The target is an HTH LytTR-type domain-containing protein from Spirosoma.

Target sequence: MKRLPGKRGEHHYDPQQVLYLTGHINYSFLHLLNGEVVMSCRTLKWFEDQWPQFLRVHKKVLINQTYIASCKPAGNSTDTNYITMINDTSFEIARRRVPGVLNLLAQLELMSA

Starting binder: SERAFRRTIRRLLIWMRQEVPDDEEFRRVVREDAVQIGRRLGVSDDEALRIADELIDRFLRKLAQ

A model of the two together, with the target as the first chain:
């Protein structure tokens, strides 16, 4: 049987199939590797606590570190930090989160070298 | 690009192995995901599978050491 996201309301999703999540106060949207978007009744916090491979880069954005394509500055050599996913979607990293995210990205590059 | 594809697969292997300890099932699910990842990164299905198999074999050999 093919791996597929779990049934709605059962909270059983395969995290490897999720590129990133975007959040609202009471719910989240899962953006899947295959291009589908699924709504969940759980918050980003709930997924963050369950899925250690995911990285909180913004108040409303949780990304799968497996699927980061690049981290690039906007403009010249200033350290403005955007993360682009393998589907070309880009997110700005919230300023207070930048040190932690850059540290994890450095570790990720060493592990995947 | 192929470079980006290989990097992504290497990351996938680390996380997928924690979920799937059986070697046959591990290879099957990685190959399935590799095709989808390849489509995002401009790698053909056949190339995605060939590269995934190469990287899986390398990964499993390192674990055996």
């Amino acid at each position: 049987m093919k791996r597929l996201p779990g049934k709605r309301g059962e909270h059983h999703y395969d995290p490897q199939q999720v590129l990133y999540l975007t959040g609202h106060i009471n719910y989240s949207f899962l953006h899947l590797l295959n291009g589908e978007v699924v709504m969940s009744c759980r918050t980003l916090k709930w997924f963050e606590d369950q899925w250690p491979q995911f990285l909180r880069v913004h108040k409303k954005v949780l990304i799968n570190q497996t699927y980061i394509a690049s981290c690039k500055p906007a403009g010249n050599s200033t350290d403005t930090n955007y993360i682009t996913m393998i589907n070309d979607t880009s997110f700005e990293i919230a300023r207070r989160r930048v040190p932690g995210v850059l540290n994890l990205l450095a570790q990720l590059e060493l592990m995947s070298a | 690009s192929e470079r980006a594809f290989r990097r992504t697969i290497r990351r996938l292997l680390i996380w997928m192995r924690q979920e799937v300890p059986d070697d046959e099932e591990f290879r099957r699910v990685v190959r399935e995901d590799a095709v989808q990842i390849g489509r995002r990164l401009g790698v053909s299905d056949d190339e995605a599978l060939r590269i995934a198999d190469e990287l899986i074999d390398r990964f499993l050999r390192k674990l055996a050491q």

Every structure and binding outcome here is a computed prediction, with no experiment behind it.

## Methionine at 12

Leu12, in the binder's first helix, rests against the target's Thr66. Would p.Leu12Met engage the target better than the incumbent, our best design so far? No, the incumbent is predicted to bind better. The mutant has no reliable pose, but this spot may prefer leucine's compact, branched shape.

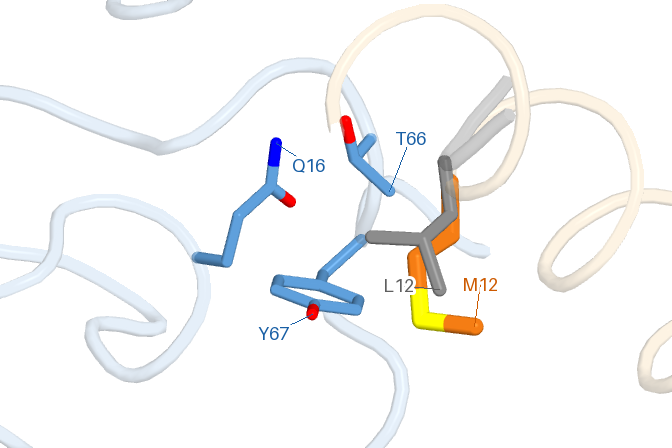
The p.Leu12Met site near target Gln16, Thr66 and Tyr67, with the old side chain gray, the new one orange and target residues blue. Only one of the repeated predictions is pictured each time, with dashes for its possible hydrogen bonds; a bond that most other predictions lack is treated as absent in the text.

## Valine at 11

The binder's Arg11 lies against target Thr66, Leu108 and Ser112, hydrogen-bonds to Ser112 and the Ile68 backbone, and forms a salt bridge with Glu109. Does p.Arg11Val leave predicted binding better or worse? Worse. The complex cannot be modelled confidently, plausibly because valine lacks arginine's reach, charge and hydrogen-bond donors.

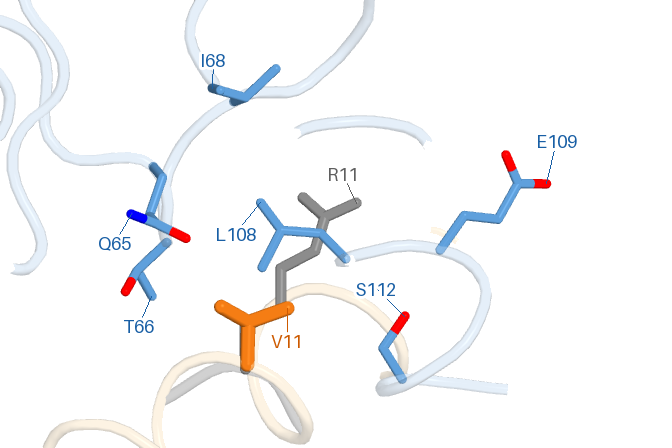
p.Arg11Val beside target Thr66, Ile68, Leu108, Glu109 and Ser112.

## Phenylalanine at 16, lysine at 40

The binder's Met16 touches target Gln16. Arg40, in the second helix, contacts target Ile86 and Asn87 and hydrogen-bonds to the Leu33 backbone. Does pairing p.Met16Phe with p.Arg40Lys improve binding, or is it a liability? It's a large predicted liability. No trustworthy pose emerges, and neither mutation can be blamed individually.

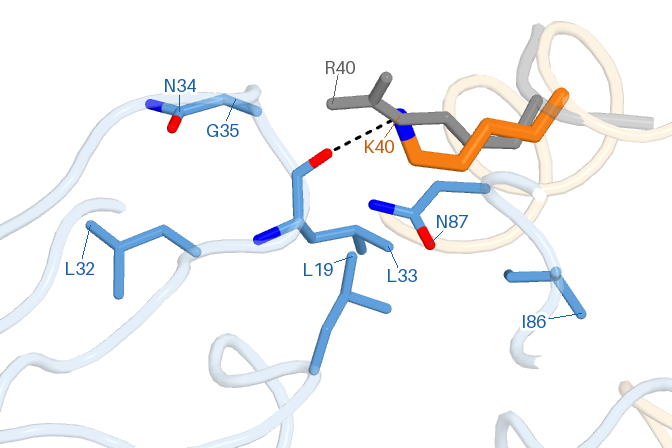
p.Arg40Lys near target Leu33, Ile86 and Asn87.

## Phenylalanine at 12

Could p.Leu12Phe, which replaces the leucine against target Thr66, weaken the interaction? Yes, it likely weakens it a great deal. The pose is again uncertain, though together with the methionine result this suggests a space suited to leucine and awkward for a rigid ring.

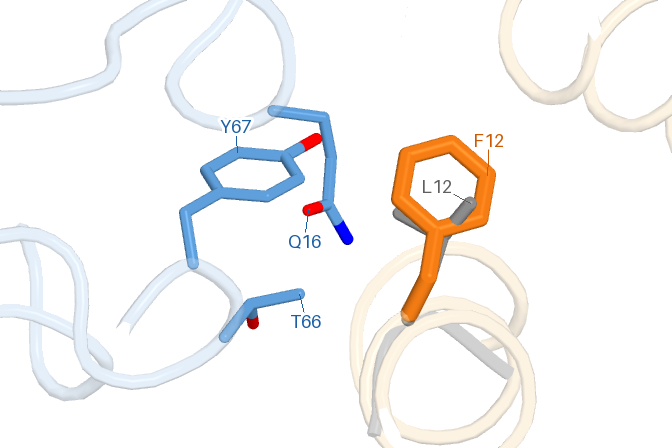
p.Leu12Phe beside target Gln16, Thr66 and Tyr67.

## Tyrosine at 7

The binder's Arg7 hydrogen-bonds to the backbone of target Ala69. Would p.Arg7Tyr be preferred over the incumbent? No, the incumbent should bind better. Without a dependable pose, we can only guess that the ring fits poorly where a flexible arginine lay.

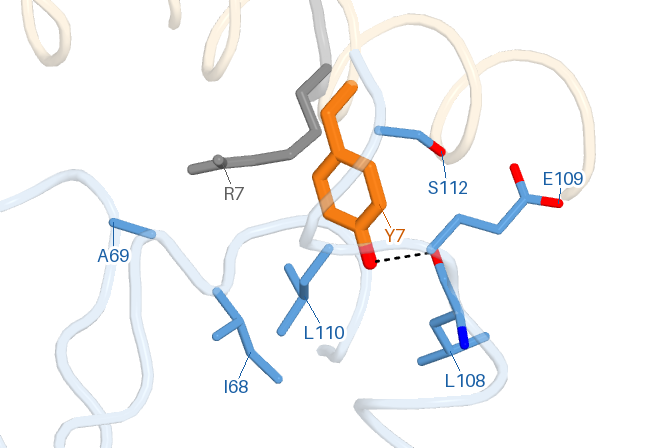
p.Arg7Tyr near target Ile68, Ala69 and Ser112.

## Leucine at 36

Gln36, in the binder's second helix, leans on target Leu33. Is binding better or worse with p.Gln36Leu? Better, by prediction, and this mutant becomes the incumbent. Leu36 contacts both Leu33 and Asn34, although the binder's Val29 loses a backbone hydrogen bond to target Arg3. A nonpolar side chain probably covers Leu33 more favorably than an amide does.

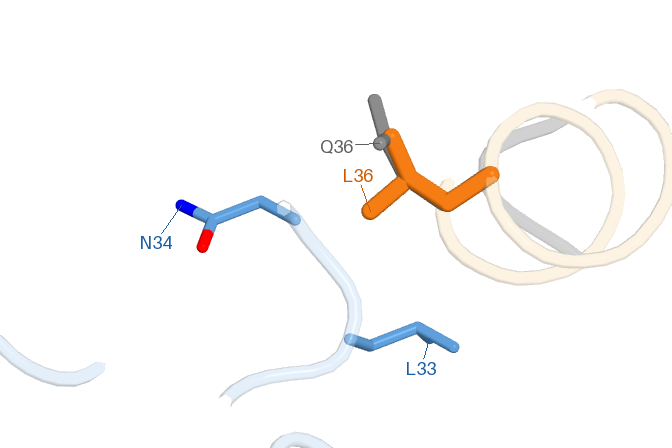
p.Gln36Leu beside target Leu33 and Asn34.

## Tyrosine at 37, alanine at 41

The binder's Ile37 nestles among target Leu33, Tyr67 and Ile86, while its Leu41 also meets Ile86. Do p.Ile37Tyr and p.Leu41Ala together help or hurt? They are predicted to hurt badly, leaving no credible pose. Tyrosine may crowd this hydrophobic patch, or alanine may leave it exposed; the pair can't tell us which.

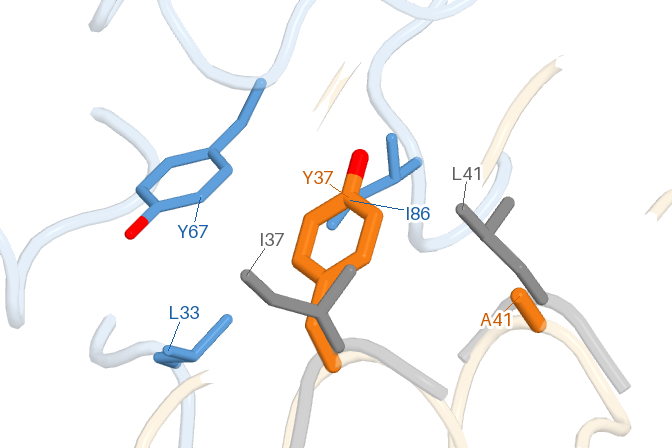
p.Ile37Tyr and p.Leu41Ala laid onto the earlier design's pose, with target Leu33, Tyr67 and Ile86.

## Tyrosine at 16

The binder's Met16 sits against target Gln16. Could p.Met16Tyr weaken the interaction? Yes, it likely does. Yet Tyr16 keeps that contact and hydrogen-bonds to target Arg3, Asp14 and Gln17, while the binder's Leu12 settles against Thr66. These gains don't explain the result, though burying polar groups does cost them their bonds to water.

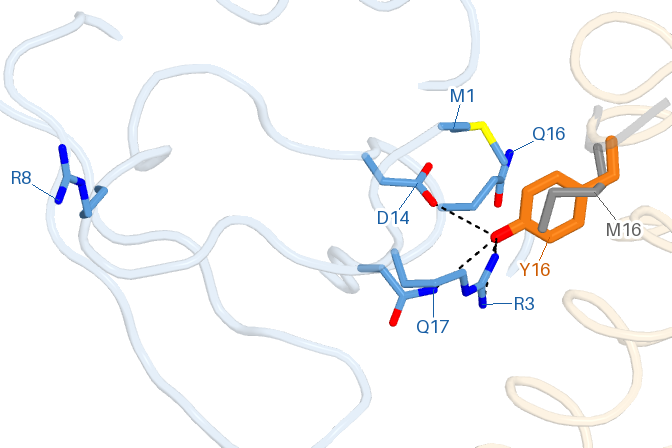
p.Met16Tyr among target Arg3, Asp14, Gln16 and Gln17.

## Isoleucine at 10

The binder's Arg10 only grazes target Ser112. Would p.Arg10Ile beat the incumbent? No, the prediction favors the incumbent. Ile10 rests on Ser112 and the binder's Trp15 picks up target Gln65, but Arg11 loses its contact with target Leu108. Disturbing that well-connected neighbor may outweigh the gains.

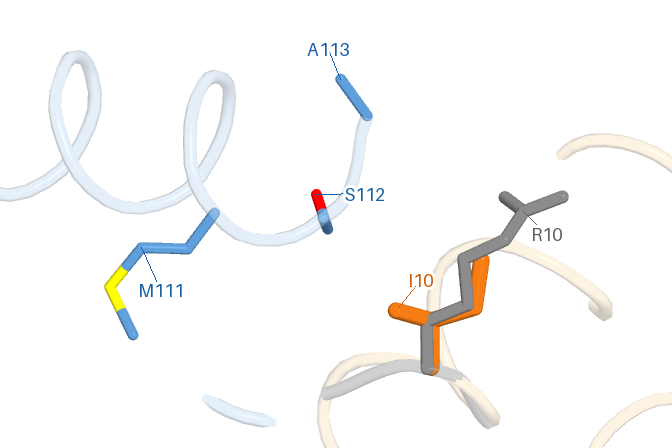
p.Arg10Ile beside target Met111, Ser112 and Ala113.

## Isoleucine at 7, glycine at 16

The binder's Arg7 bonds to the target's Ala69 backbone, and its Met16 contacts target Gln16. Do p.Arg7Ile and p.Met16Gly leave binding better or worse? Neither; predicted binding is about equal, so the incumbent stays. Ile7 just brushes Ser112, Gly16 hardly reaches Gln16, and the binder's Leu12 gains a backbone hydrogen bond with Gln16. Neither original side chain looks indispensable, although opposing effects could be cancelling.

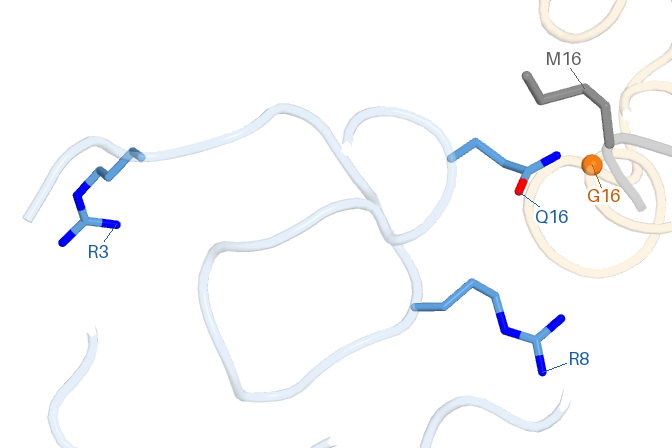
p.Met16Gly near target Arg3, Arg8 and Gln16.

## Isoleucine at 40

The binder's Arg40 lies over target Ile86 and Asn87 and bonds to the Leu33 backbone. Is p.Arg40Ile an improvement or a liability? It's a predicted improvement, and the new incumbent. Ile40 gives up the hydrogen bond but keeps both packing partners. Elsewhere, the binder's Arg11 gains a hydrogen bond to Ser112, and Ile37 loses touch with Ile86. The surface around Ile86 seems to prefer a nonpolar cover to a charged one.

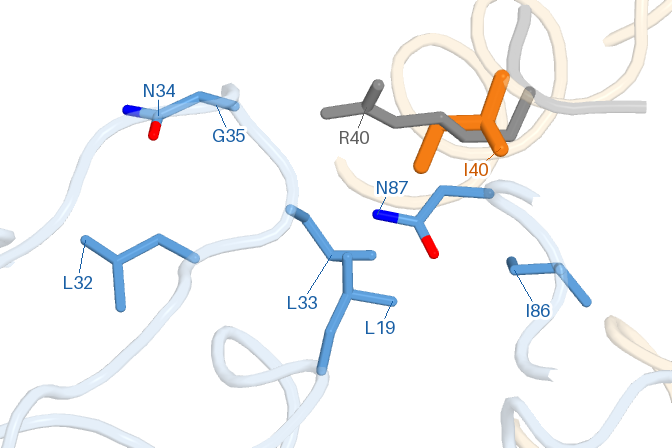
p.Arg40Ile near target Leu33, Ile86 and Asn87.

## Glutamine at 29

Val29, in the binder's second helix, touches target Arg3. Could p.Val29Gln weaken the interaction? Unlikely; it should strengthen it, and this mutant takes over as incumbent. Gln29 keeps the contact and adds a hydrogen bond to Arg3. Its amide can accept a bond from arginine, as valine's side chain cannot, which probably accounts for the gain.

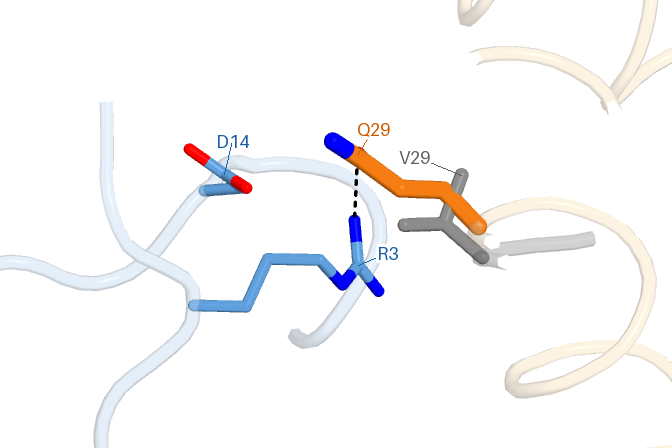
p.Val29Gln beside target Arg3 and Asp14.

## Tyrosine at 16, alongside Ile40 and Gln29

In the updated binder, Met16 still contacts target Gln16. Would p.Met16Tyr be preferred now? No, the incumbent is predicted to bind far better. Tyr16 rests on Gln16 and the binder's Leu12 meets Thr66, but the tyrosine makes no hydrogen bonds to the target. An unpartnered hydroxyl might deepen the penalty, though it can't explain the earlier loss.

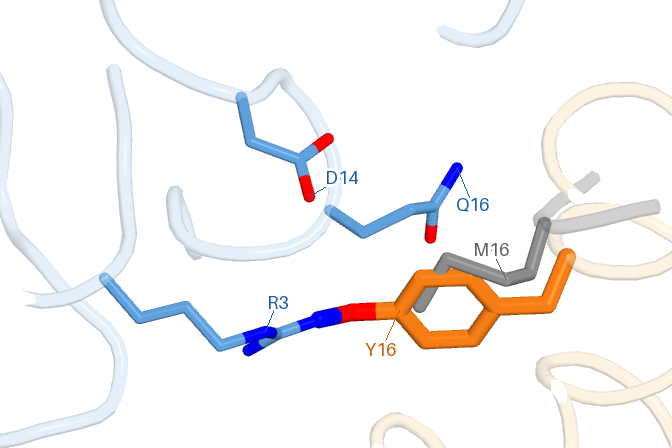
p.Met16Tyr near target Arg3, Asp14 and Gln16.

## Valine at 40

The binder's Ile40 covers target Ile86 and Asn87. With p.Ile40Val, does the binder hold the target more tightly or less? Less tightly, according to the prediction. Val40 touches the same residues, so the contacts alone offer no explanation. Being a carbon shorter, it may bury less nonpolar surface.

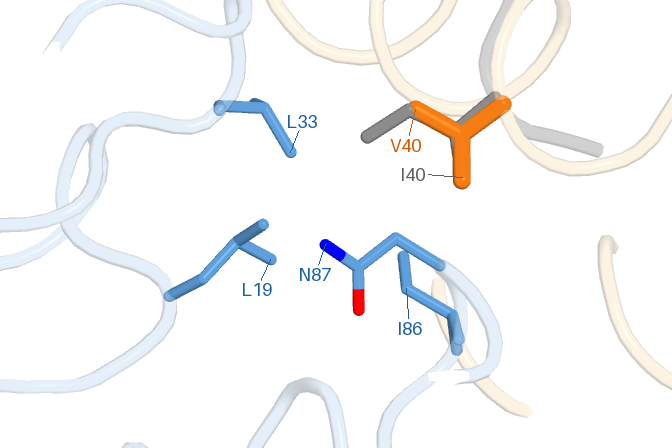
p.Ile40Val near target Leu33, Ile86 and Asn87.

## Lysine at 11, methionine at 36

The binder's Arg11 spans target Thr66, Leu108 and Ser112, hydrogen-bonding to Ser112 and the Ile68 backbone. Its Leu36 contacts target Leu33 and Asn34. Do p.Arg11Lys and p.Leu36Met improve binding, or are they a liability? They're a major predicted liability. Lys11 bonds to the backbone of Gln65, Thr66 and Ile68 and stays against Thr66, but leaves Leu108 and Ser112. Met36 keeps leucine's partners. That points toward lysine's shorter reach, although neither mutation is tested alone.

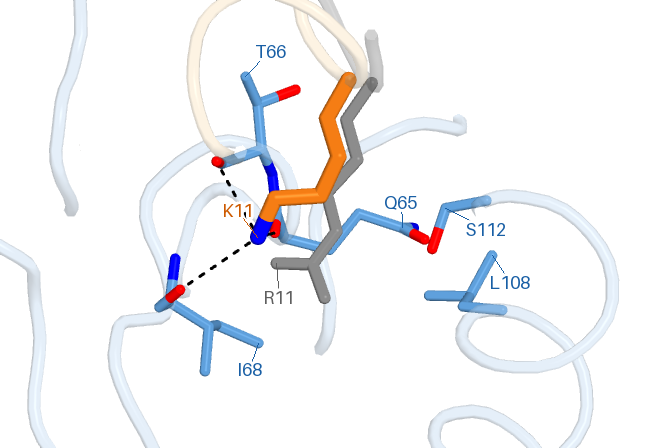
p.Arg11Lys among target Gln65, Thr66, Ile68, Leu108 and Ser112.

## Tyrosine at 16, threonine at 33

The binder's Met16 contacts target Gln16, while its Asp33 forms a salt bridge with target Arg3 and touches target Leu33. Could combining p.Met16Tyr with p.Asp33Thr weaken the interaction? Unlikely; it should strengthen it, and both mutations are kept.

Tyr16 lies against target Asp14 and Gln16 and hydrogen-bonds to Asp14 and Gln17. Thr33 trades aspartate's contacts for its own bond to Gln17. The binder's Leu12 meets Thr66, and its Glu19 reaches Pro15, albeit close to the like-charged Asp14. Meanwhile, binder residues Arg10 and Arg11 lose hydrogen bonds to Ser112, and Ile37 leaves target Leu33.

Tyrosine alone fared much worse in this same incumbent, so Thr33 appears to matter, perhaps by letting this edge of the binder settle differently. Whether it would help without Tyr16 is unknown.

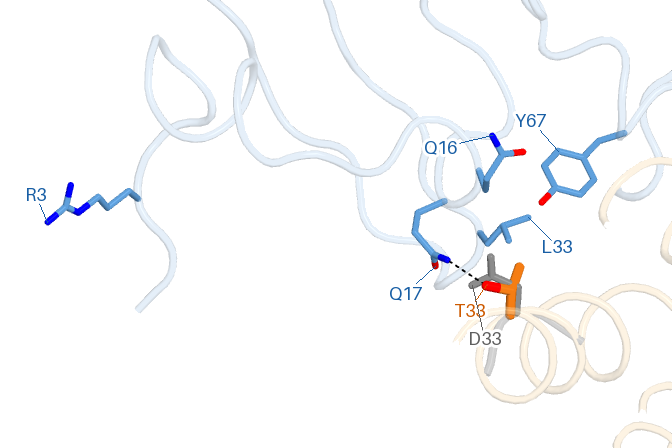
p.Asp33Thr near target Arg3, Gln16, Gln17, Leu33 and Tyr67.

## What this target wants

The best design carries p.Met16Tyr, p.Val29Gln, p.Asp33Thr, p.Gln36Leu and p.Arg40Ile. It has a confidently modelled interface and is predicted to bind far better than the starting binder.

Final binder: SERAFRRTIRRLLIWYRQEVPDDEEFRRQVRETAVLIGRILGVSDDEALRIADELIDRFLRKLAQ

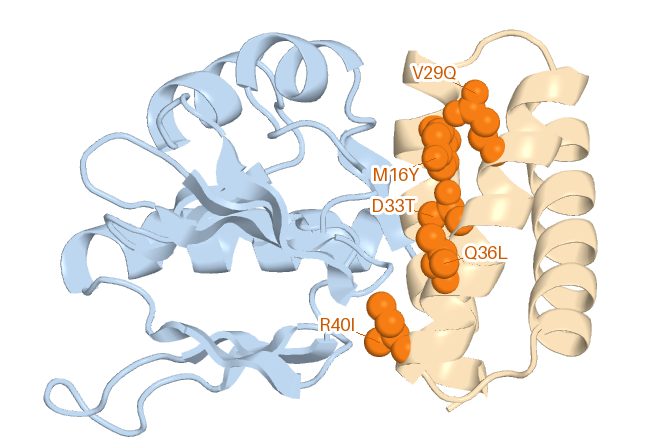
The whole final complex, with the target pale blue, the binder pale orange and side chains that differ from the start as orange spheres.

On the binder's first helix, the predictions favor arginine at 11, reaching from the target's Ile68 backbone to Leu108, Glu109 and Ser112, and leucine at 12 against Thr66. Thr8, Ile14 and Trp15 also pack against the target, but are never varied.

On the second helix, they favor aliphatic side chains over target Leu33, Tyr67 and Ile86: leucine at 36 and isoleucine at 40, with Ile37 and Leu41 retained. Around target Asp14 and Gln17, they favor the uncharged hydrogen-bonding pair of Tyr16 and Thr33. Gln29 helps when introduced, though its Arg3 contact is absent from the final model.

The predictions argue against shortening the side chains at 11 or 40, placing rings at 7 or 12, swapping Arg10 for isoleucine or Leu12 for methionine, and adding Tyr16 while Asp33 remains.